Side-chain swaps in a nanobody against HmoA

The target is the heme-degrading monooxygenase HmoA from Actinomycetes: MALEIALIDVVAGQEEAFEAAYREARRQLTAAGALSIRMTRGIETPTRFVLLVEWDSVETHEAFRAGEGFPIWRGLIGPHFANAPHVEHFNDVEG

The starting binder is a 116-residue nanobody: EVKLVESGGGLVQPGGSLRLSCAASGSTSSIKLTGWYRQTPGKQRDLVADINNNGNIFYGDSVKGRFTISRDNTKNTVYLQMNSLKPEDTAVYYCYGVTNATKLYWGQGTQVTVSS

Predicted structure:
């Protein structure tokens, strides 16, 4: 299991449009095998979002990027990005 | 309906450059994302680059710093400038487009071969 974290900065004024686009786009992640999906909006910085996606492996996430769902995901949410998202993967720490 | 036609492929030596074009016709105002995948036989597709209608760009890790994607709206054409080409860049390059109706279109592909 791998947790994807994506830090996303959204163009000021486009936050609600981004949220609506995400609601449409998230099915592309589910169809690609995402085990869980959370989208969160910054309290201190409301233009900043954190997407949390659980994948069974980093390879499953990479397969999503190679499939037809990724261009659709990019086309829906990408217009709202102020910059390139920062993406990393994490393992659980036991306990 | 959207039609995408690639051009600019060919044979080039390592270290060389090529510029690919993806010309769009039909309902071109409906396109919100245009980009490139590449395919080597028997391998998973490799995402190269894409550009949204507002200029937001994504590059695959293997091409970042060597390839540049750009758009000319007056010609409805997206370009991929490929510099510092390596043998591993050899592939069929496919243009793709995503419309406002969330429909994905593919071009027919153009062969790029990097070989001495």
């Amino acid at each position: 299991m791998a947790l994807e974290i994506a830090l996303i900065d959204v163009v000021a004024g486009q936050e609600e449009a981004f949220e609506a686009a995400y609601r449409e786009a998230r099915r592309q992640l589910t169809a690609a095998g995402a085990l869980s999906i959370r989208m969160t909006r910054g309290i201190e910085t409301p233009t900043r979002f954190v997407l949390l996606v659980e994948w069974d492996s980093v390879e499953t996430h990479e397969a999503f990027r190679a499939g037809e769902g990724f261009p659709i995901w990019r086309g829906l949410i990408g217009p709202h990005f102020a910059n390139a998202p920062h993406v990393e993967h994490f393992n659980d720490v036991e306990g | 309906e959207v039609k995408l036609v690639e051009s600019g492929g060919g044979l080039v030596q390592p270290g060389g450059s090529l510029r690919l074009s993806c010309a769009a016709s039909g309902s071109t105002s409906s396109i919100k994302l245009t980009g490139w995948y590449r395919q080597t036989p028997g391998k998973q597709r490799d995402l190269v680059a894409d550009i949204n209608n507002n200029g937001n760009i994504f590059y695959g890790d293997s091409v970042k710093g060597r390839f540049t994607i750009s758009r000319d709206n007056t010609k409805n054409t997206v370009y991929l400038q490929m510099n510092s080409l390596k043998p591993e860049d050899t592939a069929v390059y496919y243009c793709y487009g995503v419309t406002n109706a969330t429909k994905l279109y593919w071009g027919q592909g153009t062969q790029v071969t990097v070989s001495s």

The site is mostly helical, running from target residue E62 to P79, with the F81 to A84 loop and E24 at its edges. Residues are numbered sequentially along each chain, not by an antibody scheme. Nothing here comes from an assay; all structures and binding effects are computed. Each design is made from and compared with the reference, the best design so far, which is initially the starting binder.

The first design swaps N56F in the binder's CDR2, where asparagine only grazes target R74, G78 and F81. What happens to predicted binding is that it goes down. The ring lies against target F81, N83 and A84, but binder F58 loses target F70, so the added bulk may disturb its neighbor.

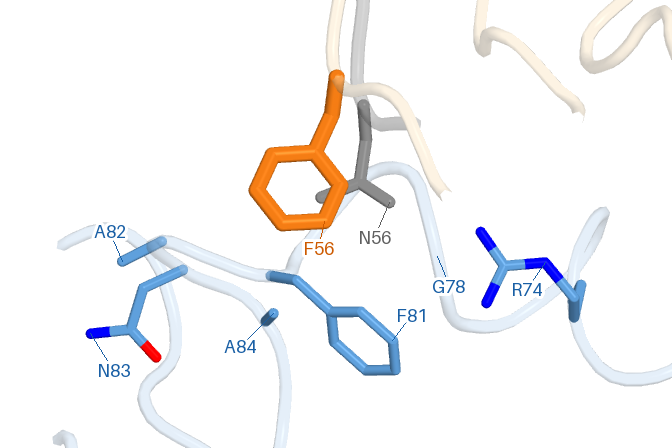
N56F near target F81, N83 and A84, with the old side chain gray, the new one orange and target residues blue. These views use one predicted model apiece and draw its polar contacts as dashes; the description keeps to bonds found in a majority of the models.

N56I replaces the same lightly engaged asparagine with a branched hydrocarbon. If it is made, predicted binding is comparable. Isoleucine also reaches target F81, N83 and A84, suggesting that nonpolar contact with this loop is worth little by itself.

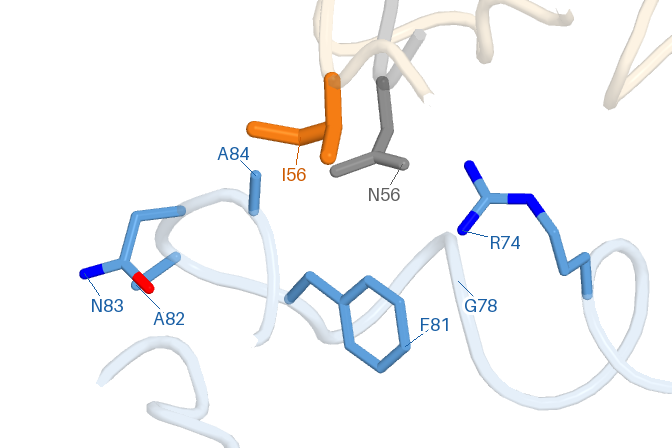
N56I near target F81, N83 and A84.

Next come K32R in CDR1 and V98L in CDR3, where the lysine rests on target G75 and the valine on P71. The modelled association is on par with the reference. Arginine adds a hydrogen bond to the G75 backbone, while leucine trades P71 for I72 and G75. The swaps could both be neutral or could offset each other.

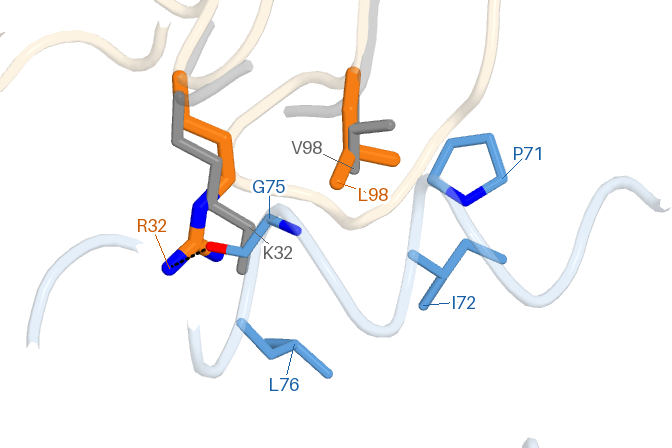
K32R and V98L near target P71, I72 and G75.

V98I adds one carbon to the valine that sits on target P71. It leaves the nanobody a far weaker binder in the prediction. Isoleucine keeps P71 and adds I72, so the contacts do not explain the drop, though space may be tight.

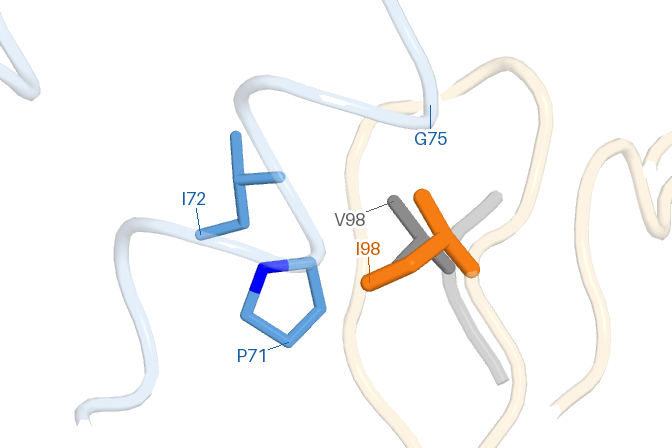
V98I near target P71 and I72.

Another design pairs N56R, at the asparagine skimming the target surface, with T102N, at a CDR3 threonine lying against target I72 and L76. Predicted binding goes up, and this becomes the reference. R56 touches P79 and hydrogen bonds to the F81 backbone, while N102 keeps the threonine's partners and hydrogen bonds to E24. Either bond could account for the gain. Binder F58 again loses F70, so that loss alone probably does not explain the N56F result.

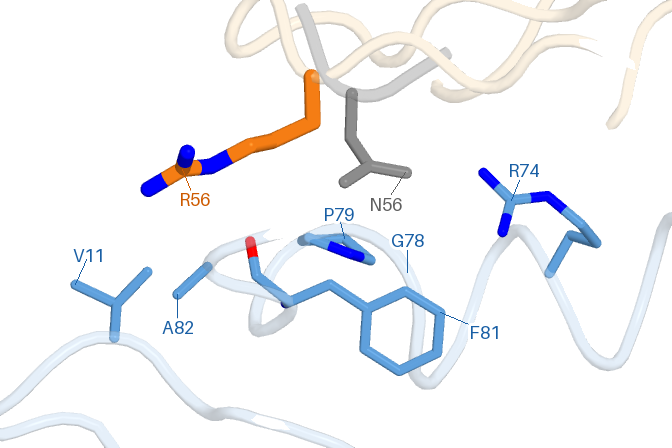
N56R near target G78, P79 and F81.

D50E lengthens the CDR2 aspartate that forms a salt bridge with target R74, and L104F enlarges a CDR3 leucine resting on E68 and P71. If both are made, binding is expected to be far poorer. The binder has no reliable placement, and this design alone cannot say which swap is responsible.

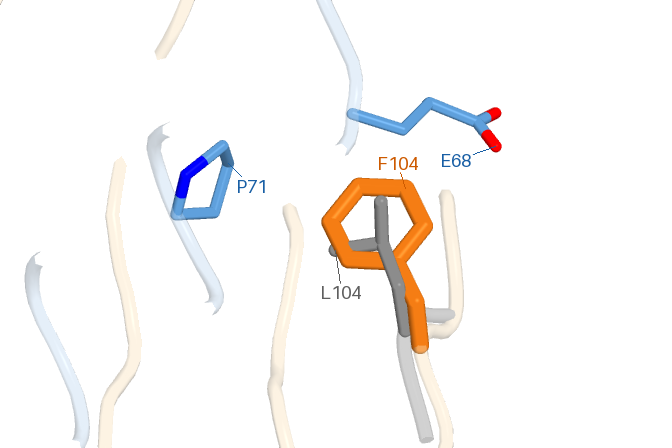
L104F near target E68 and P71, with the variant laid onto the earlier pose.

L33Y changes a CDR1 leucine nestled against target P71, R74 and G75. The predicted association is strongly disfavored relative to the reference. No dependable complex emerges, perhaps because tyrosine is too large to sit so close to the helix.

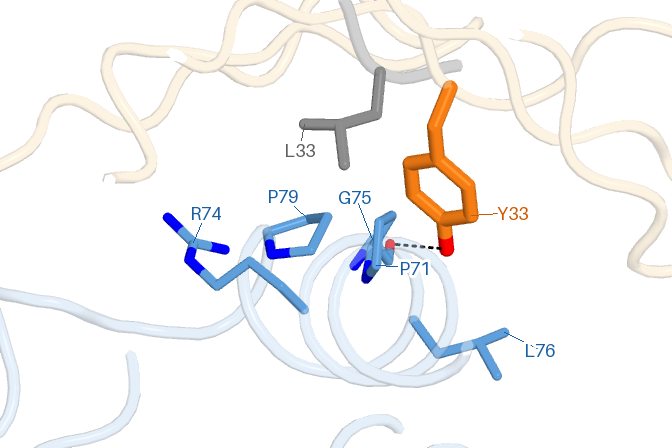
L33Y near target P71, R74 and G75.

D50G removes the side chain that pairs with target R74. The modelled result is a much weaker binder. Glycine makes no stable contact, and the interface rearranges: binder K32 leaves G75 for a salt bridge with E24, and binder Y37 loses its bond to the R65 backbone. The charge pair with R74 appears to hold the binder in register.

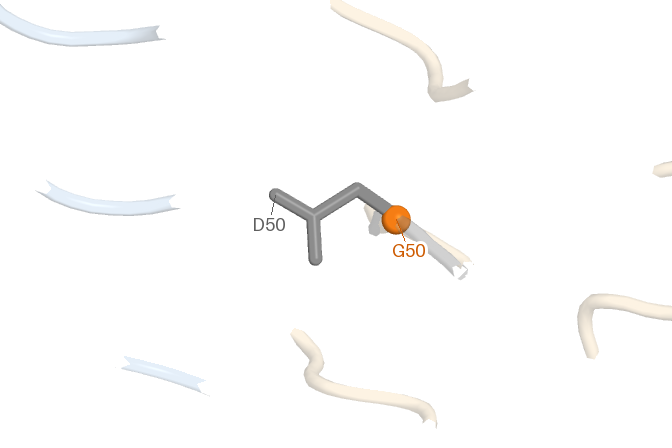
D50G, with the old binder laid onto the new pose and no target residue close enough to draw.

D50E is now made alone, extending the aspartate that meets target R74 by one carbon. Predicted binding rises, and the reference takes on E50. The salt bridge persists, binder R45 bonds to the A66 backbone and binder F58 settles on F81 and A84, although binder Y37 loses its bond to G67. The longer reach may let the binder seat itself better. This result also points to L104F, alone or in combination, as the trouble in the earlier pair.

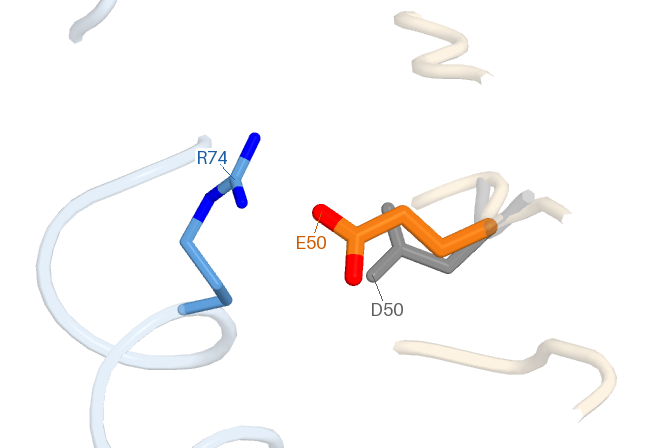
D50E beside target R74.

N102H replaces the asparagine that hydrogen bonds to target E24 and touches L76. With this swap, binding is likely to be poorer. Histidine keeps both interactions, so the contacts offer no explanation.

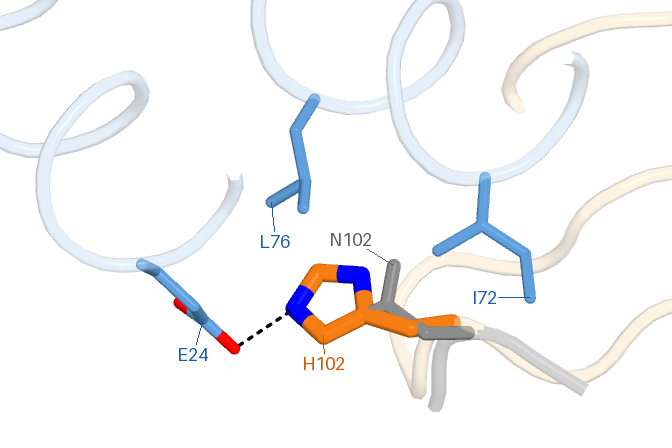
N102H near target E24, I72 and L76.

V98L returns without K32R, again replacing the valine on target P71. The computed association is disfavored relative to the reference. Leucine moves from P71 to I72, and binder N102 loses its bond to E24. The earlier design with leucine had no such bond to lose, which may be why the swap is tolerated there.

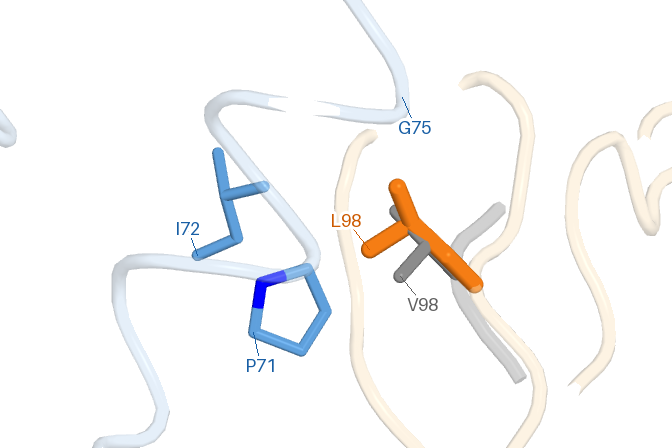
V98L near target P71 and I72.

N52K changes a CDR2 asparagine that only brushes target G78 and P79, while Y96S removes a CDR3 ring that lies on P71. Together they leave a far weaker predicted binder, with no trustworthy pose. Lysine may be repelled by target R74, or serine may leave P71 poorly covered; the two cannot be separated.

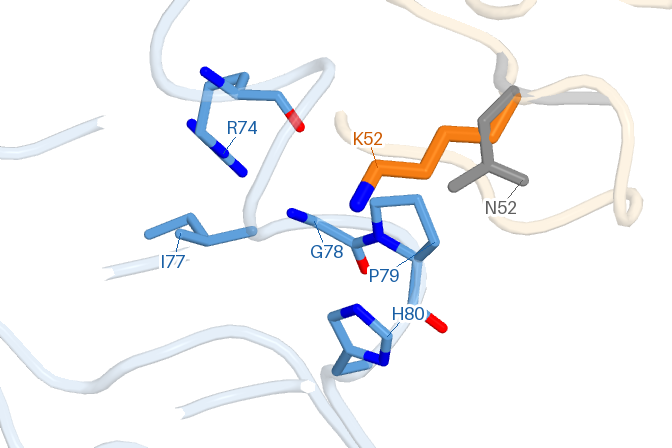
N52K near target R74, G78 and P79, with the variant laid onto the earlier pose.

N102I makes the partner of target E24 and L76 nonpolar, and L104N makes the leucine on E68 and P71 polar. What happens to predicted binding is that it falls steeply. The binder's position becomes uncertain. Isoleucine's side chain cannot hydrogen bond to E24 and asparagine offers P71 less nonpolar surface, so either could be the cause.

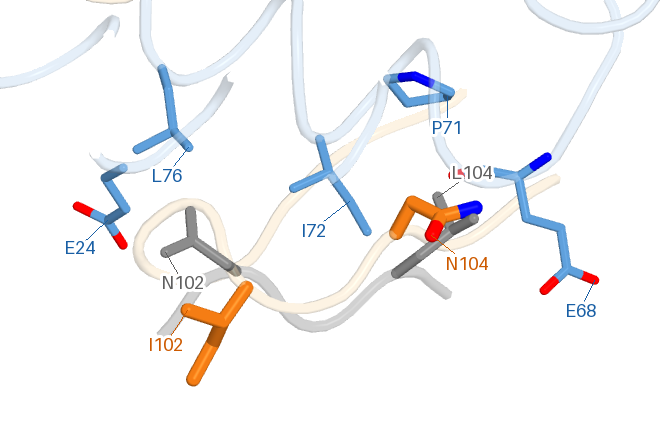
N102I and L104N near target E24, E68, P71 and L76.

Y96F takes the hydroxyl off the tyrosine lying on target P71. If it is made, binding is likely to be comparable, and the reference keeps Y96. Phenylalanine still covers P71, suggesting that the ring provides the useful contact.

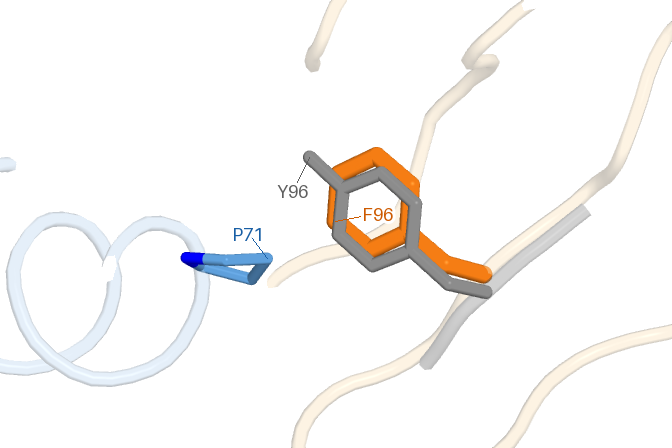
Y96F beside target P71.

N52F puts an aromatic ring where asparagine skims target G78 and P79. The predicted association is favored, making this the new reference. F52 lies against R74, G78 and P79, although binder L33 gives up P71 and G75. Glycine has no side chain, so G78 probably leaves a shallow surface that a flat ring can cover.

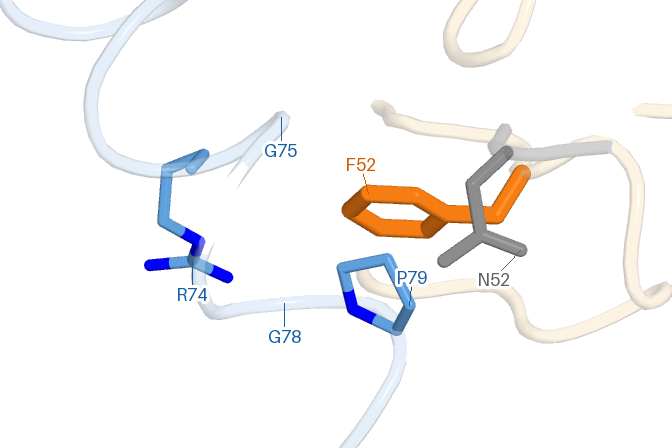
N52F near target R74, G78 and P79.

F52D replaces that ring on target R74, G78 and P79 with an acid, and L104Q replaces the leucine on E68 and P71 with an amide. The pair leaves a much weaker binder in the prediction. No convincing pose is found. Both swaps put polar groups where nonpolar packing was, and either might be enough.

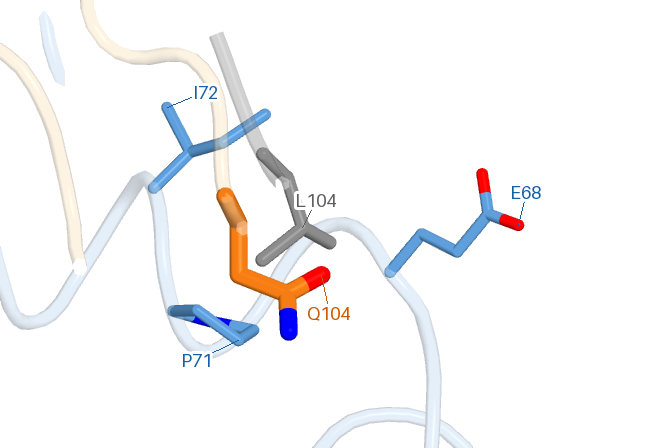
L104Q near target E68, P71 and I72.

T28V alters a CDR1 threonine with no lasting target contact, while E50D shortens the glutamate paired with target R74. Predicted binding goes down. V28 stays uninvolved, and D50 keeps the salt bridge but no longer packs against R74. The shorter acid is the likelier cause, given the earlier gain from D50E alone.

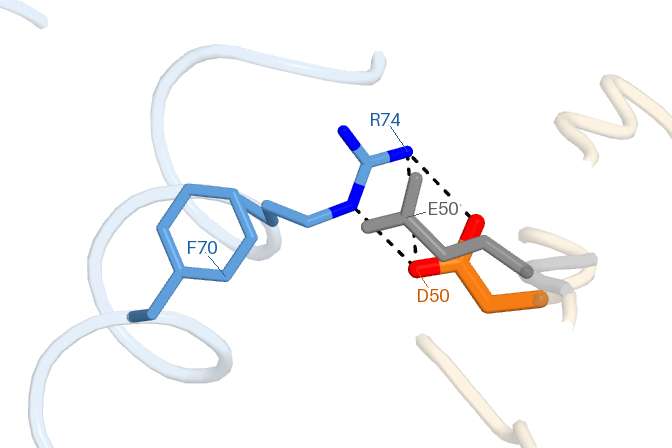
E50D near target F70 and R74.

F52D by itself removes the ring covering target R74, G78 and P79. Binding is expected to be far poorer. Aspartate only grazes G78 and P79, and the hydrogen bond to the P79 backbone passes from binder N54 to R56. The patch seems to reward coverage more than another negative charge. Because this swap is so costly alone, its pairing with L104Q says little about position 104.

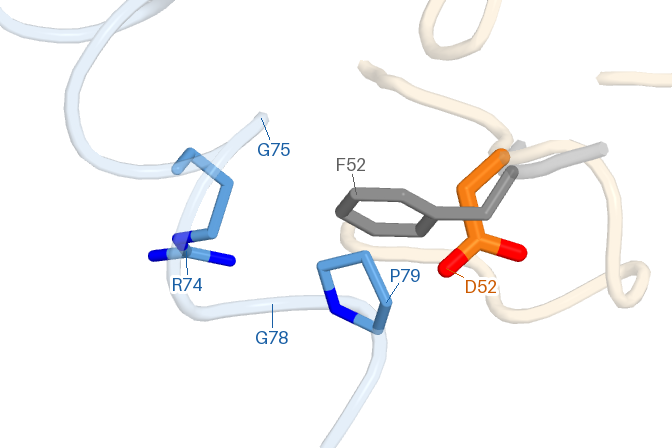
F52D near target R74, G78 and P79.

K32Y replaces a lysine that rests on target G75 and now hydrogen bonds to its backbone. The modelled association is heavily disfavored relative to the reference. Tyrosine still touches G75, as binder F52 now does, but the hydrogen bond is gone. Since arginine makes that bond in a tolerated design, a flexible, positively charged donor probably suits this spot.

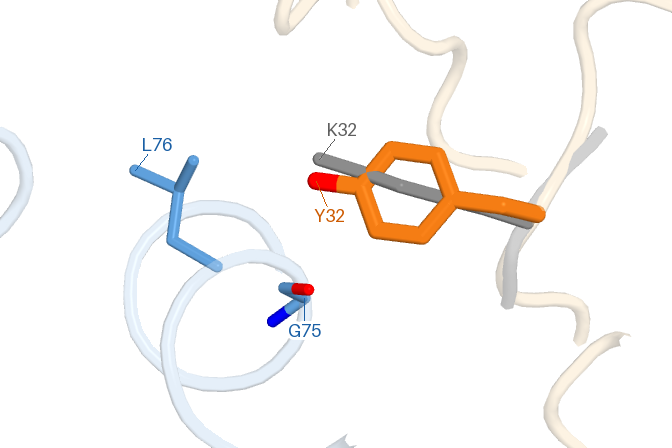
K32Y near target G75 and L76.

The best design overall carries D50E, N52F, N56R and T102N, and is predicted to bind far better than the start, with a confidently modelled interface: EVKLVESGGGLVQPGGSLRLSCAASGSTSSIKLTGWYRQTPGKQRDLVAEIFNNGRIFYGDSVKGRFTISRDNTKNTVYLQMNSLKPEDTAVYYCYGVTNANKLYWGQGTQVTVSS

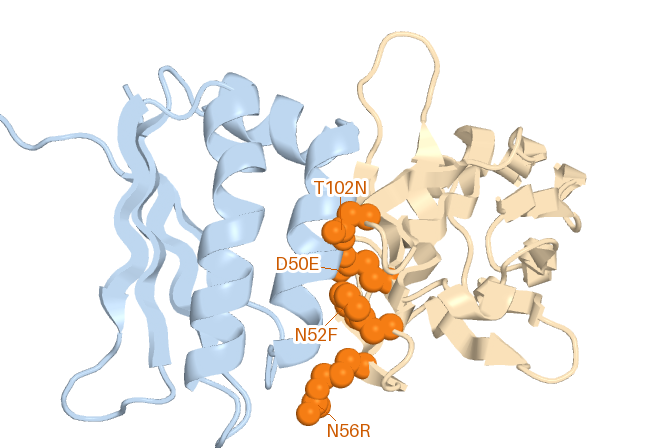
The final complex, with the target pale blue, the binder pale orange and the side chains that differ from the start as orange spheres.

The predictions favor a binder built around target R74 and P71. For R74, they favor an acid at binder position 50, glutamate over aspartate, beside an aromatic ring at 52 that also covers G78 and P79. For P71, they favor tyrosine or phenylalanine at 96, a small valine at 98 and the original leucine at 104, although 104 is never swapped alone.

At the edges, the predictions favor hydrogen bond donors, with K32 reaching the target's G75 backbone and R56 its F81 backbone. R56 and N102 are supported only as a pair, and N102 ends up touching L76 without its bond to E24. Binder Y37, N54 and W106 keep hydrogen bonds to target R65, P79 and E68 respectively, but are untested. The predictions argue against removing the acid at 50, placing one at 52, enlarging V98, or introducing tyrosine at 32 or 33, phenylalanine at 56 or histidine at 102.